The target is a barstar family protein from Nannocystis, possibly a single domain of it.

Target sequence: MRATIDGSDLSSFQSFADAVARALAAQTGEPAYFGWHLESFEDCLCGGFIGRPPYEIVVDNADAMFVGFGHAGLVRYVDETMDREYPPTVKITDPTELEFRDWYVTTRRAAEAGAGPTLLDYIFKVVEPLGSSLTLRARDGRVLRSTAGADSVP

Starting binder: MPYTEEDVERYQRYYDKYLNKLLNLIAANEDGDPDVDRLIEGARIFLEYAARKLAEAEEDVRRQAQ

Predicted complex (target, then binder):
């Protein structure tokens, strides 16, 4: 099942996830919500919550995503996600949720140092194991990055 | 492709995950904090997704067994 989205105005993980959900939901009439963090996005892709996997996700005009979804983009993603998902008024007692929070803290620290995966790298890591594909295309149609290496086959 | 018993087990785990998250958030939100209300809404949407997929997968497995 194919989702083709415009990458020119994607400024955050939330905007990317919403664009993917909207492109899939337009084909099925289902609600267009994939959540706004990597875990919920993974659950939607793995569970096939809109339509059915495998998915082909194509992002056109993706040139700016390589800058906006780098390590600085990952820091912003972590800050926004922790602020939204772990408000100080909610006490976290579930060990699994504490484990997720610890992961965000560690990931933020690495990204601040310019180390480890970028936000874009994490998005690709979510998509690849599920047999789905993600392809980023430049404005001129050149493949900038792909899970399947689809641009390498004539 | 029809769903399998593995899919039923996976959707059951998703259902249980989001039901538990929803109930915990409701219990934590006695004061009606809007930030927690937003989390409740997200969990409810995902629970509805999981419930629908679980039902579809259970139906496919039942039909394959006949």
């Amino acid at each position: 099942m194919r989702a083709t989205i415009d990458g020119s105005d994607l400024s955050s993980f939330q905007s990317f996830a919403d664009a993917v959900a909207r492109a899939l939901a337009a084909q099925t009439g289902e609600p267009a919500y994939f959540g706004w963090h990597l875990e919920s996005f993974e659950d939607c892709l793995c569970g096939g919550f809109i339509g059915r996997p495998p998915y082909e996700i194509v992002v056109d005009n993706a040139d700016a995503m390589f800058v906006g979804f780098g390590h600085a983009g990952l820091v912003r993603y972590v800050d926004e996600t922790m602020d939204r998902e772990y408000p100080p008024t909610v006490k976290i007692t579930d060990p699994t949720e504490l484990e997720f929070r610890d992961w965000y803290v560690t990931t933020r620290r690495a990204a601040e140092a310019g180390a480890g995966p970028t936000l874009l790298d994490y998005i690709f890591k979510v998509v690849e194991p599920l047999g789905s594909s993600l392809t980023l295309r430049a404005r001129d149609g050149r493949v900038l990055r792909s899970t399947a290496g689809a641009d390498s086959v004539p | 492709m029809p769903y399998t018993e593995e899919d039923v087990e996976r959707y059951q785990r998703y259902y249980d995950k989001y039901l538990n998250k929803l109930l915990n958030l409701i219990a934590a939100n006695e004061d009606g904090d809007p930030d927690v209300d937003r989390l409740i809404e997200g969990a409810r949407i995902f629970l509805e997704y999981a419930a629908r997929k679980l039902a579809e997968a259970e139906e496919d497995v039942r039909r394959q067994a006949q």

Every structure and outcome here was computed rather than measured, with binding judged from models of the complex.

## Design 1: Y14L, G42F, F46M, Y49R

We begin with four swaps together. On the binder's first helix, Tyr14 rested against target Asp43, Gly47 and Phe49. On its second, Gly42 grazed target Tyr33, Phe46 covered a patch including target Tyr33, Cys44 and Phe49, and Tyr49 touched both those rings while hydrogen-bonding to the backbone of target Pro31 and Tyr33.

Once these swaps were made, the binder was predicted to grip more tightly, and it became the parent, the design to beat. Phe42 spread across target Tyr33, Gly35, Trp36 and Ser40, Leu14 and Met46 covered less than their predecessors, and Arg49 kept the backbone bonds. No single swap could be credited.

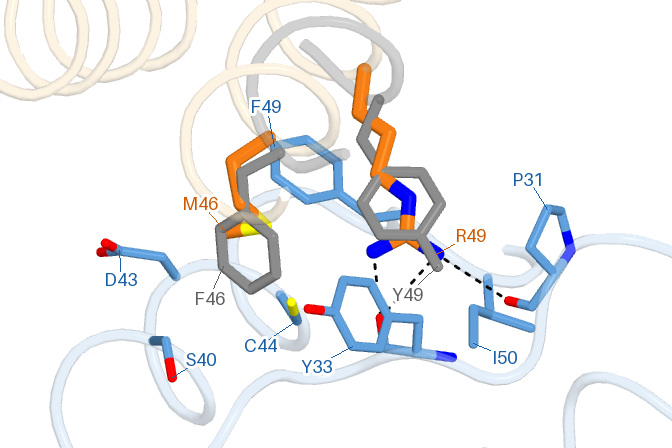
F46M and Y49R near target Pro31, Tyr33, Cys44 and Phe49, with old side chains gray, new ones orange and target residues blue. Here and below, any dashes link polar atoms that lie close in one sampled model; some don't hold up in repeat predictions, and the text doesn't count them.

## Design 2: R49E

Next came a charge reversal at binder Arg49, which bonded to the backbone of target Pro31 and Tyr33 and leaned on target Phe49.

For this variant, predicted binding deteriorated, so the parent stayed. Glu49 still touched the ring but lost the bonds. Backbone carbonyls accept hydrogen bonds, and a carboxylate facing them probably made an unfavorable neighbor.

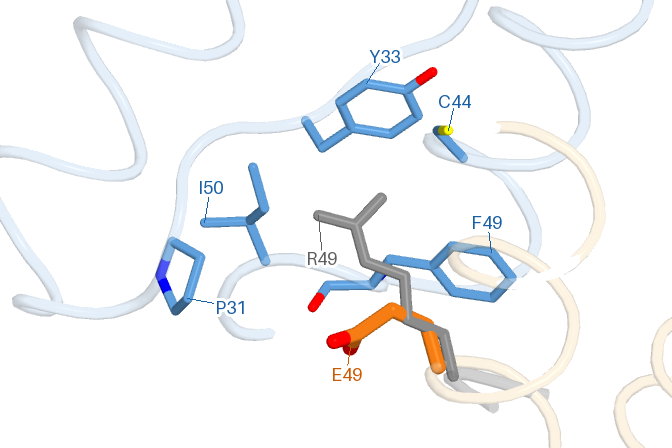
R49E beside target Pro31, Tyr33 and Phe49.

## Design 3: R10Q

On the first helix, binder Arg10 hydrogen-bonded to the backbone of target Cys46. Here it became glutamine.

Following the swap, the modelled binder bound more weakly, and we kept the parent. Gln10 only brushed that cysteine, apparently giving up the bond without supplying useful packing in return.

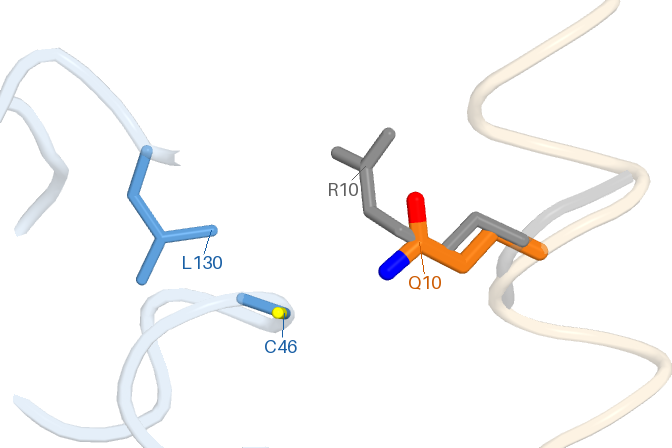
R10Q with target Cys46 and Leu130.

## Design 4: L14H, K53Q

This pair involved both helices. Binder Leu14 sat against target Asp43, while Lys53 lay along target Phe49 and bonded to the backbone of target Gly48.

With both swaps made, the expected grip was far looser than the parent's, and they were dropped. The complex could not be modelled reliably. Losing lysine's reach or putting a polar ring at position 14 might have been responsible, but we could not separate the two.

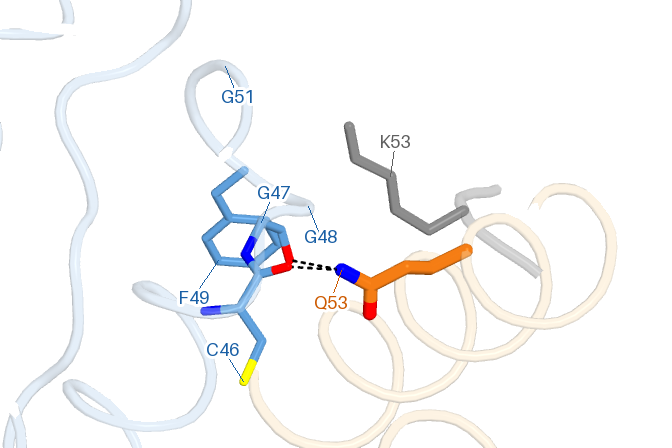
K53Q near target Gly48, Phe49 and Gly51.

## Design 5: R49A

Back at binder Arg49, alanine replaced the side chain that reached the backbone of target Pro31 and Tyr33.

For the R49A variant, predicted binding persisted essentially unchanged, and the parent remained. The backbone bonds vanished, but Ala49 still touched target Phe49, binder Ala50 joined it, and binder Asp7 formed a salt bridge with target Arg52. So those bonds looked dispensable or replaceable, which suggests that glutamate's trouble had been its charge.

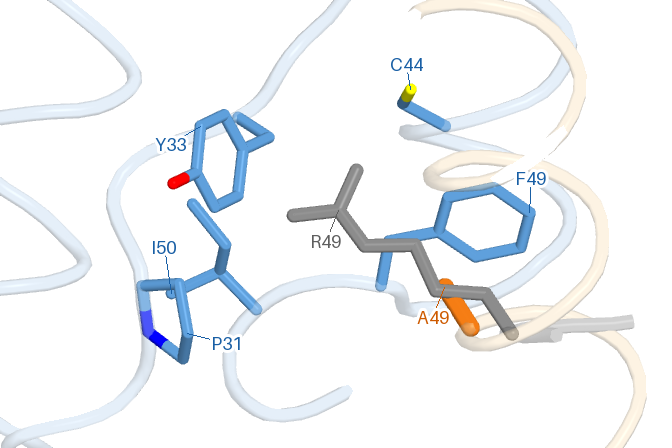
R49A beside target Pro31, Tyr33 and Phe49.

## Design 6: R10M, R38K

Two binder arginines changed here: Arg10, bonded to the backbone of target Cys46, and Arg38, which just skimmed target Trp36 from the second helix.

Following these swaps, the binder was computed to bind more strongly, and it became the parent. Met10 settled against the cysteine, while Lys38 remained marginal. A flexible nonpolar chain plausibly supplied the packing that glutamine had not, although this design did not isolate it.

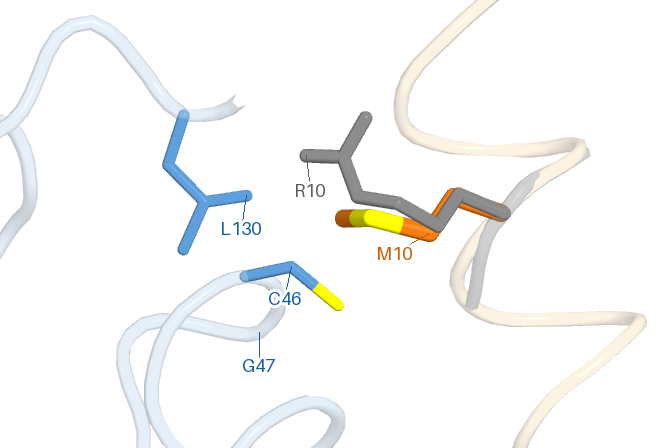
R10M with target Cys46, Gly47 and Leu130.

## Design 7: D35K

Binder Asp35, early in the second helix, had no lasting contact with the target. This swap reversed its charge.

Once it was made, the predicted grip tightened, and D35K was carried forward. Lys35 found no steady partner either. Binder Tyr11 gained packing on target Phe49, and binder Met46 on target Tyr33, while other contacts slipped away. The contacts offered no clear explanation, though added positive charge may have suited this acidic target.

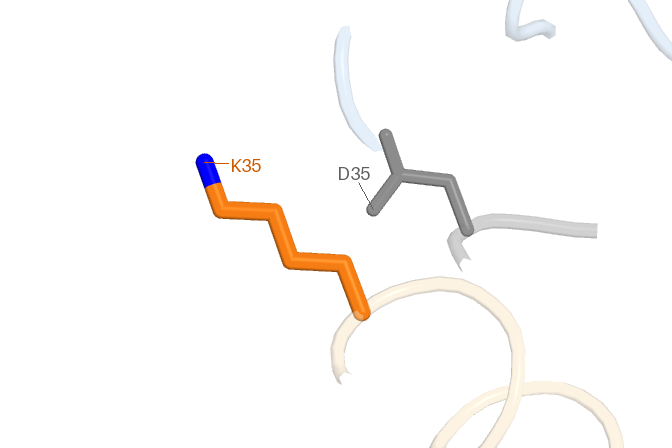
D35K, with no target residue near enough to draw.

## Design 8: Y18A, F42L, R49M, K53Y

Binder Tyr18 lay against target Asp43 and hydrogen-bonded to it, and Phe42 touched target Tyr33 and Trp36. Binder Arg49 and Lys53 both leaned on target Phe49 while bonding to nearby backbone.

For this variant, predicted binding deteriorated sharply, leaving the parent in place. No dependable binding arrangement emerged. Several hydrogen-bond donors had been removed or altered together, so the blame could not be assigned.

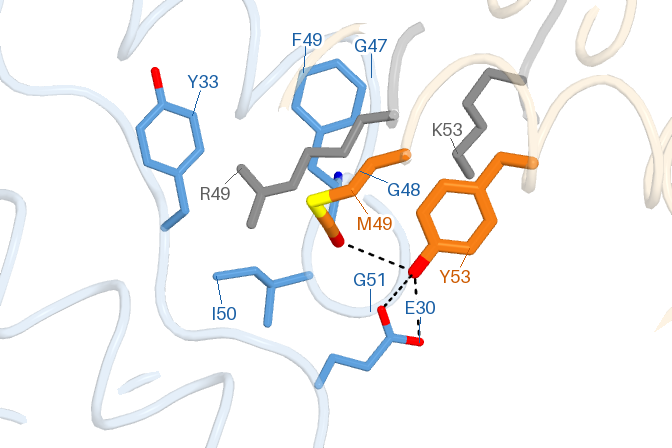
K53Y and R49M near target Tyr33, Gly48 and Phe49.

## Design 9: R13F, F42K, R49E, K53E

Binder Arg13 had no regular partner, Phe42 met target Tyr33 and Trp36, and Arg49 and Lys53 bonded to backbone on either side of target Phe49.

Following all four swaps, the binder was expected to bind far more weakly, and it was set aside. Its position on the target was uncertain. Two new carboxylates near backbone carbonyls and target Glu30 offered a plausible cause, though the other swaps may have contributed.

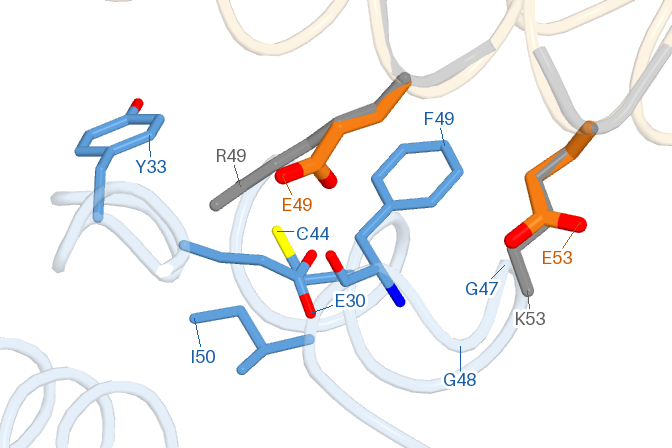
R49E and K53E, overlaid on the parent's pose, near target Glu30, Gly48 and Phe49.

## Design 10: K38L

Binder Lys38, at the fringe of target Trp36, was exchanged for leucine.

With that swap made, the modelled grip was looser, so lysine stayed. Leu38 made hardly any contact with the tryptophan either. Binder Leu39 and Phe42 gained packing, while Met46 lost target Tyr33. Perhaps the binder had surrendered a helpful positive charge without burying the leucine in exchange.

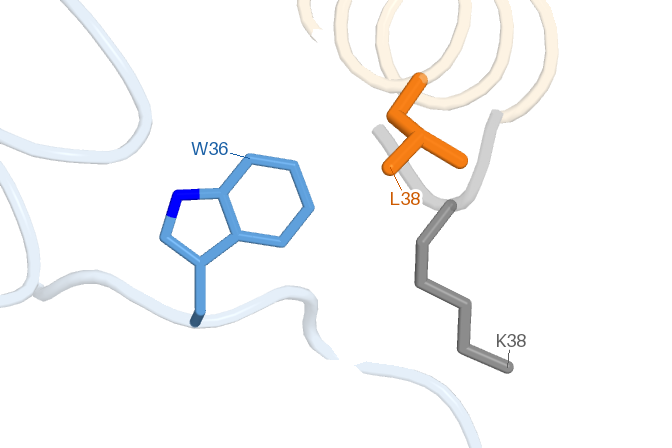
K38L beside target Trp36.

## Design 11: F42N

Binder Phe42 rested against target Tyr33 and Trp36. Here it became the smaller, polar asparagine.

For the F42N variant, predicted binding improved, and this became the parent. Asn42 touched only the tyrosine. The contacts alone did not explain the gain, but they did show that a large ring was unnecessary here, a caution against crediting Phe42 for the first design.

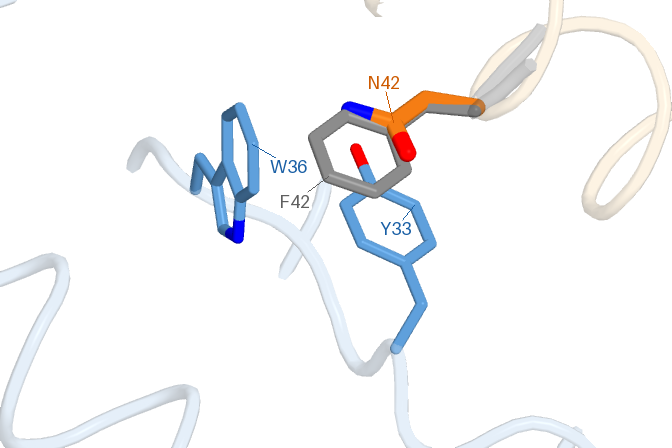
F42N with target Tyr33 and Trp36.

## Design 12: Y18E

Binder Tyr18 offered target Asp43 both a packing surface and a hydrogen bond. This design put glutamate there.

Following the swap, computed binding was much weaker, and the parent was retained. Glu18 brought its negative charge close to that aspartate, so repulsion probably compounded the loss of the tyrosine. Binder Lys21 also lost its salt bridge to target Glu97, and binder Leu25 left target Val90.

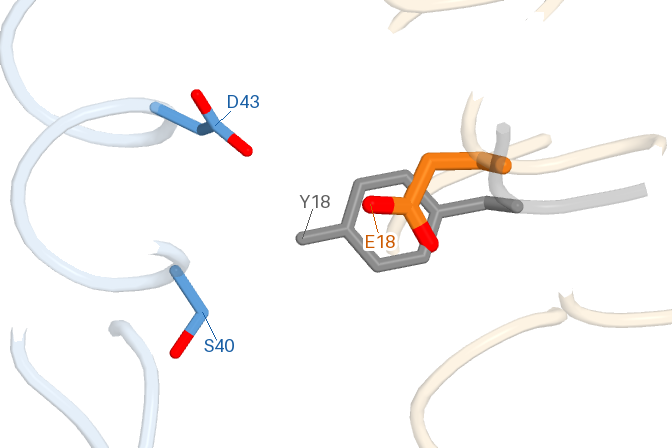
Y18E near target Ser40 and Asp43.

## Design 13: M46K, R49E

Binder Met46 nestled among target Tyr33, Cys44 and Phe49. One turn along, Arg49 bonded to the backbone of target Pro31 and Tyr33.

Once both were swapped, the predicted grip was far looser, and neither swap was kept. The model gave no trustworthy placement. R49E alone had been a milder setback in an earlier parent, so forcing lysine's charge into a nonpolar patch likely added to the damage.

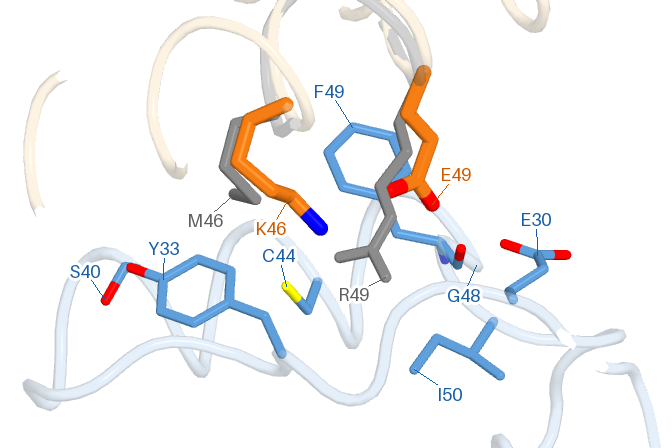
M46K and R49E, overlaid on the parent's pose, near target Tyr33, Cys44 and Phe49.

## Design 14: Y18T

We return to binder Tyr18, the partner of target Asp43, this time with threonine, which also carries a hydroxyl.

For this variant, expected binding deteriorated severely, and tyrosine stayed. No convincing complex was obtained. Since a neutral replacement also fared badly, repulsion was unlikely to be the whole story at this position. The ring's reach and packing probably mattered too.

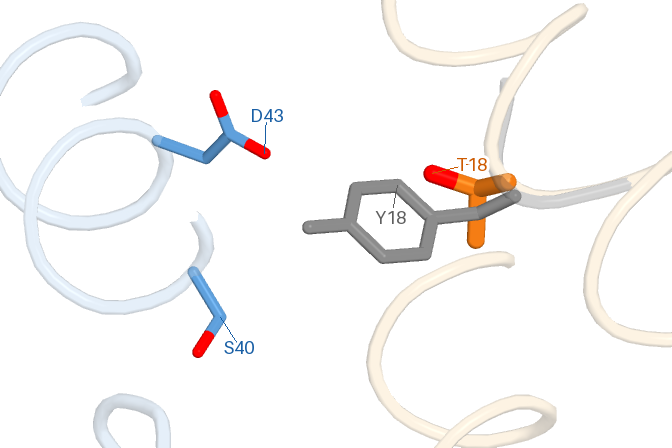
Y18T, overlaid on the parent's pose, near target Ser40 and Asp43.

## Design 15: I45K

Binder Ile45, on the second helix, lay against target Pro31 and Tyr33. It became lysine.

Following I45K, the binder was predicted to bind far more weakly, so the parent stood. Lys45 held no stable contact, and binder Leu25 and Ala28 came away from target Val90, despite new contacts elsewhere. Those two target rings apparently needed a nonpolar partner, whatever the target's overall charge.

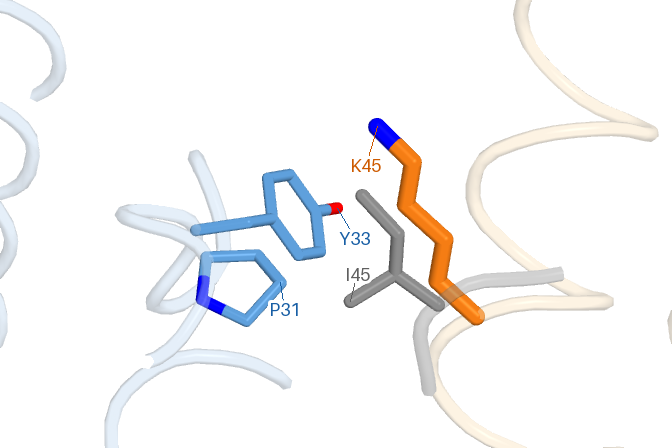
I45K beside target Pro31 and Tyr33.

## Design 16: K38E, A50L

In the parent, binder Lys38 now lay against target Trp36, while Ala50 only grazed target Phe49.

With both swaps made, the modelled grip loosened greatly, and the pair was discarded. Glu38 lost the tryptophan. Leu50 reached target Phe49, but binder Tyr11 and Leu14 lost their hold on it. Crowding at that ring, the charge reversal, or both could have been responsible.

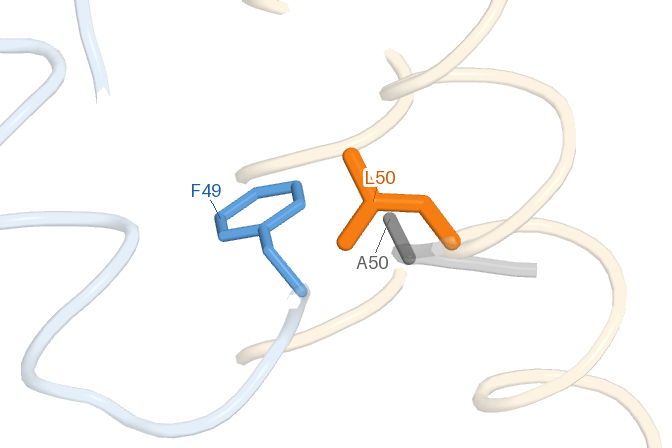
A50L beside target Phe49.

## Design 17: L25V, R52E

Binder Leu25 touched target Val90, and toward the opposite end of the interface, binder Arg52 formed a salt bridge with target Glu30.

For this variant, predicted binding deteriorated, and we kept the parent. Neither new residue maintained a target contact. Valine was presumably too short, and glutamate could not pair with another acid, but their separate costs remained unknown.

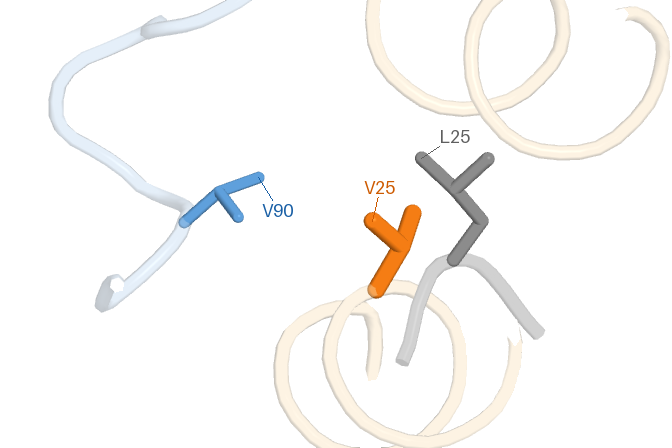
L25V near target Val90.

## Design 18: K38R

Here binder Lys38, resting on target Trp36, reverted to the original arginine.

Following K38R, the binder was expected to bind about as strongly as before, so the parent was unchanged. Arg38 lay against the same ring, suggesting that either long, positive side chain would serve. It also pointed to Met10 as the likelier source of the gain in design 6, albeit in a different background.

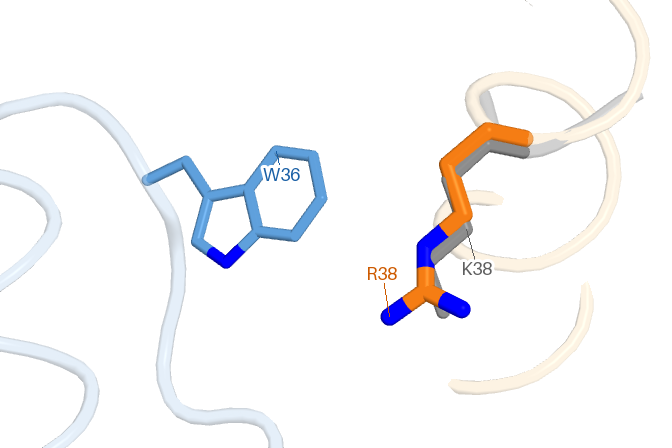
K38R beside target Trp36.

The best design overall was therefore design 11, predicted to bind far better than the start. It carried R10M, Y14L, D35K, R38K, G42N, F46M and Y49R.

Final binder: MPYTEEDVEMYQRLYDKYLNKLLNLIAANEDGDPKVDKLIENARIMLERAARKLAEAEEDVRRQAQ

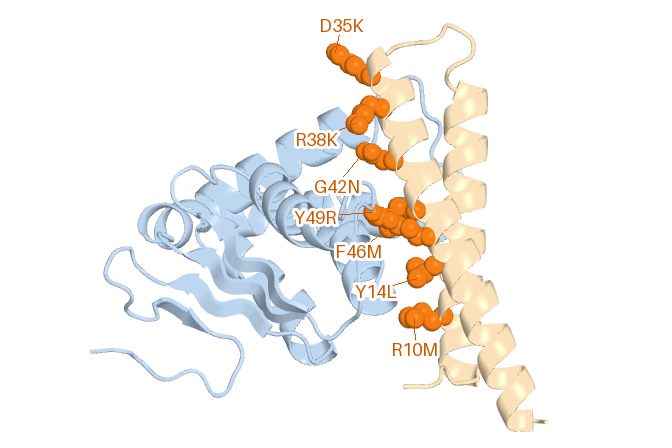
The whole final complex, with the target pale blue, the binder pale orange and side chains that differ from the start as orange spheres.

So what did this target want? The predictions favored nonpolar cover for target Pro31, Tyr33, Cys44 and Phe49, supplied by binder Ile45 and Met46 with help from Tyr11 and Leu14. They strongly favored tyrosine at binder position 18, bonding to target Asp43 alongside a salt bridge from binder Lys17.

Around that core, they favored lysine at binder position 35, lysine or arginine at 38, asparagine over phenylalanine at 42, and probably methionine at 10. Position 49 accepted arginine or alanine. Binder Leu25 against target Val90, Arg52 against target Glu30, and Lys53 against target Gly48 and Phe49 seemed worth preserving, although none was changed alone.

What the predictions discouraged was glutamate at binder position 18 or 49, a short side chain at 18, and lysine facing the nonpolar patch. Positive charge appeared useful at the rim and beside the target's acids, provided the nonpolar core stayed intact.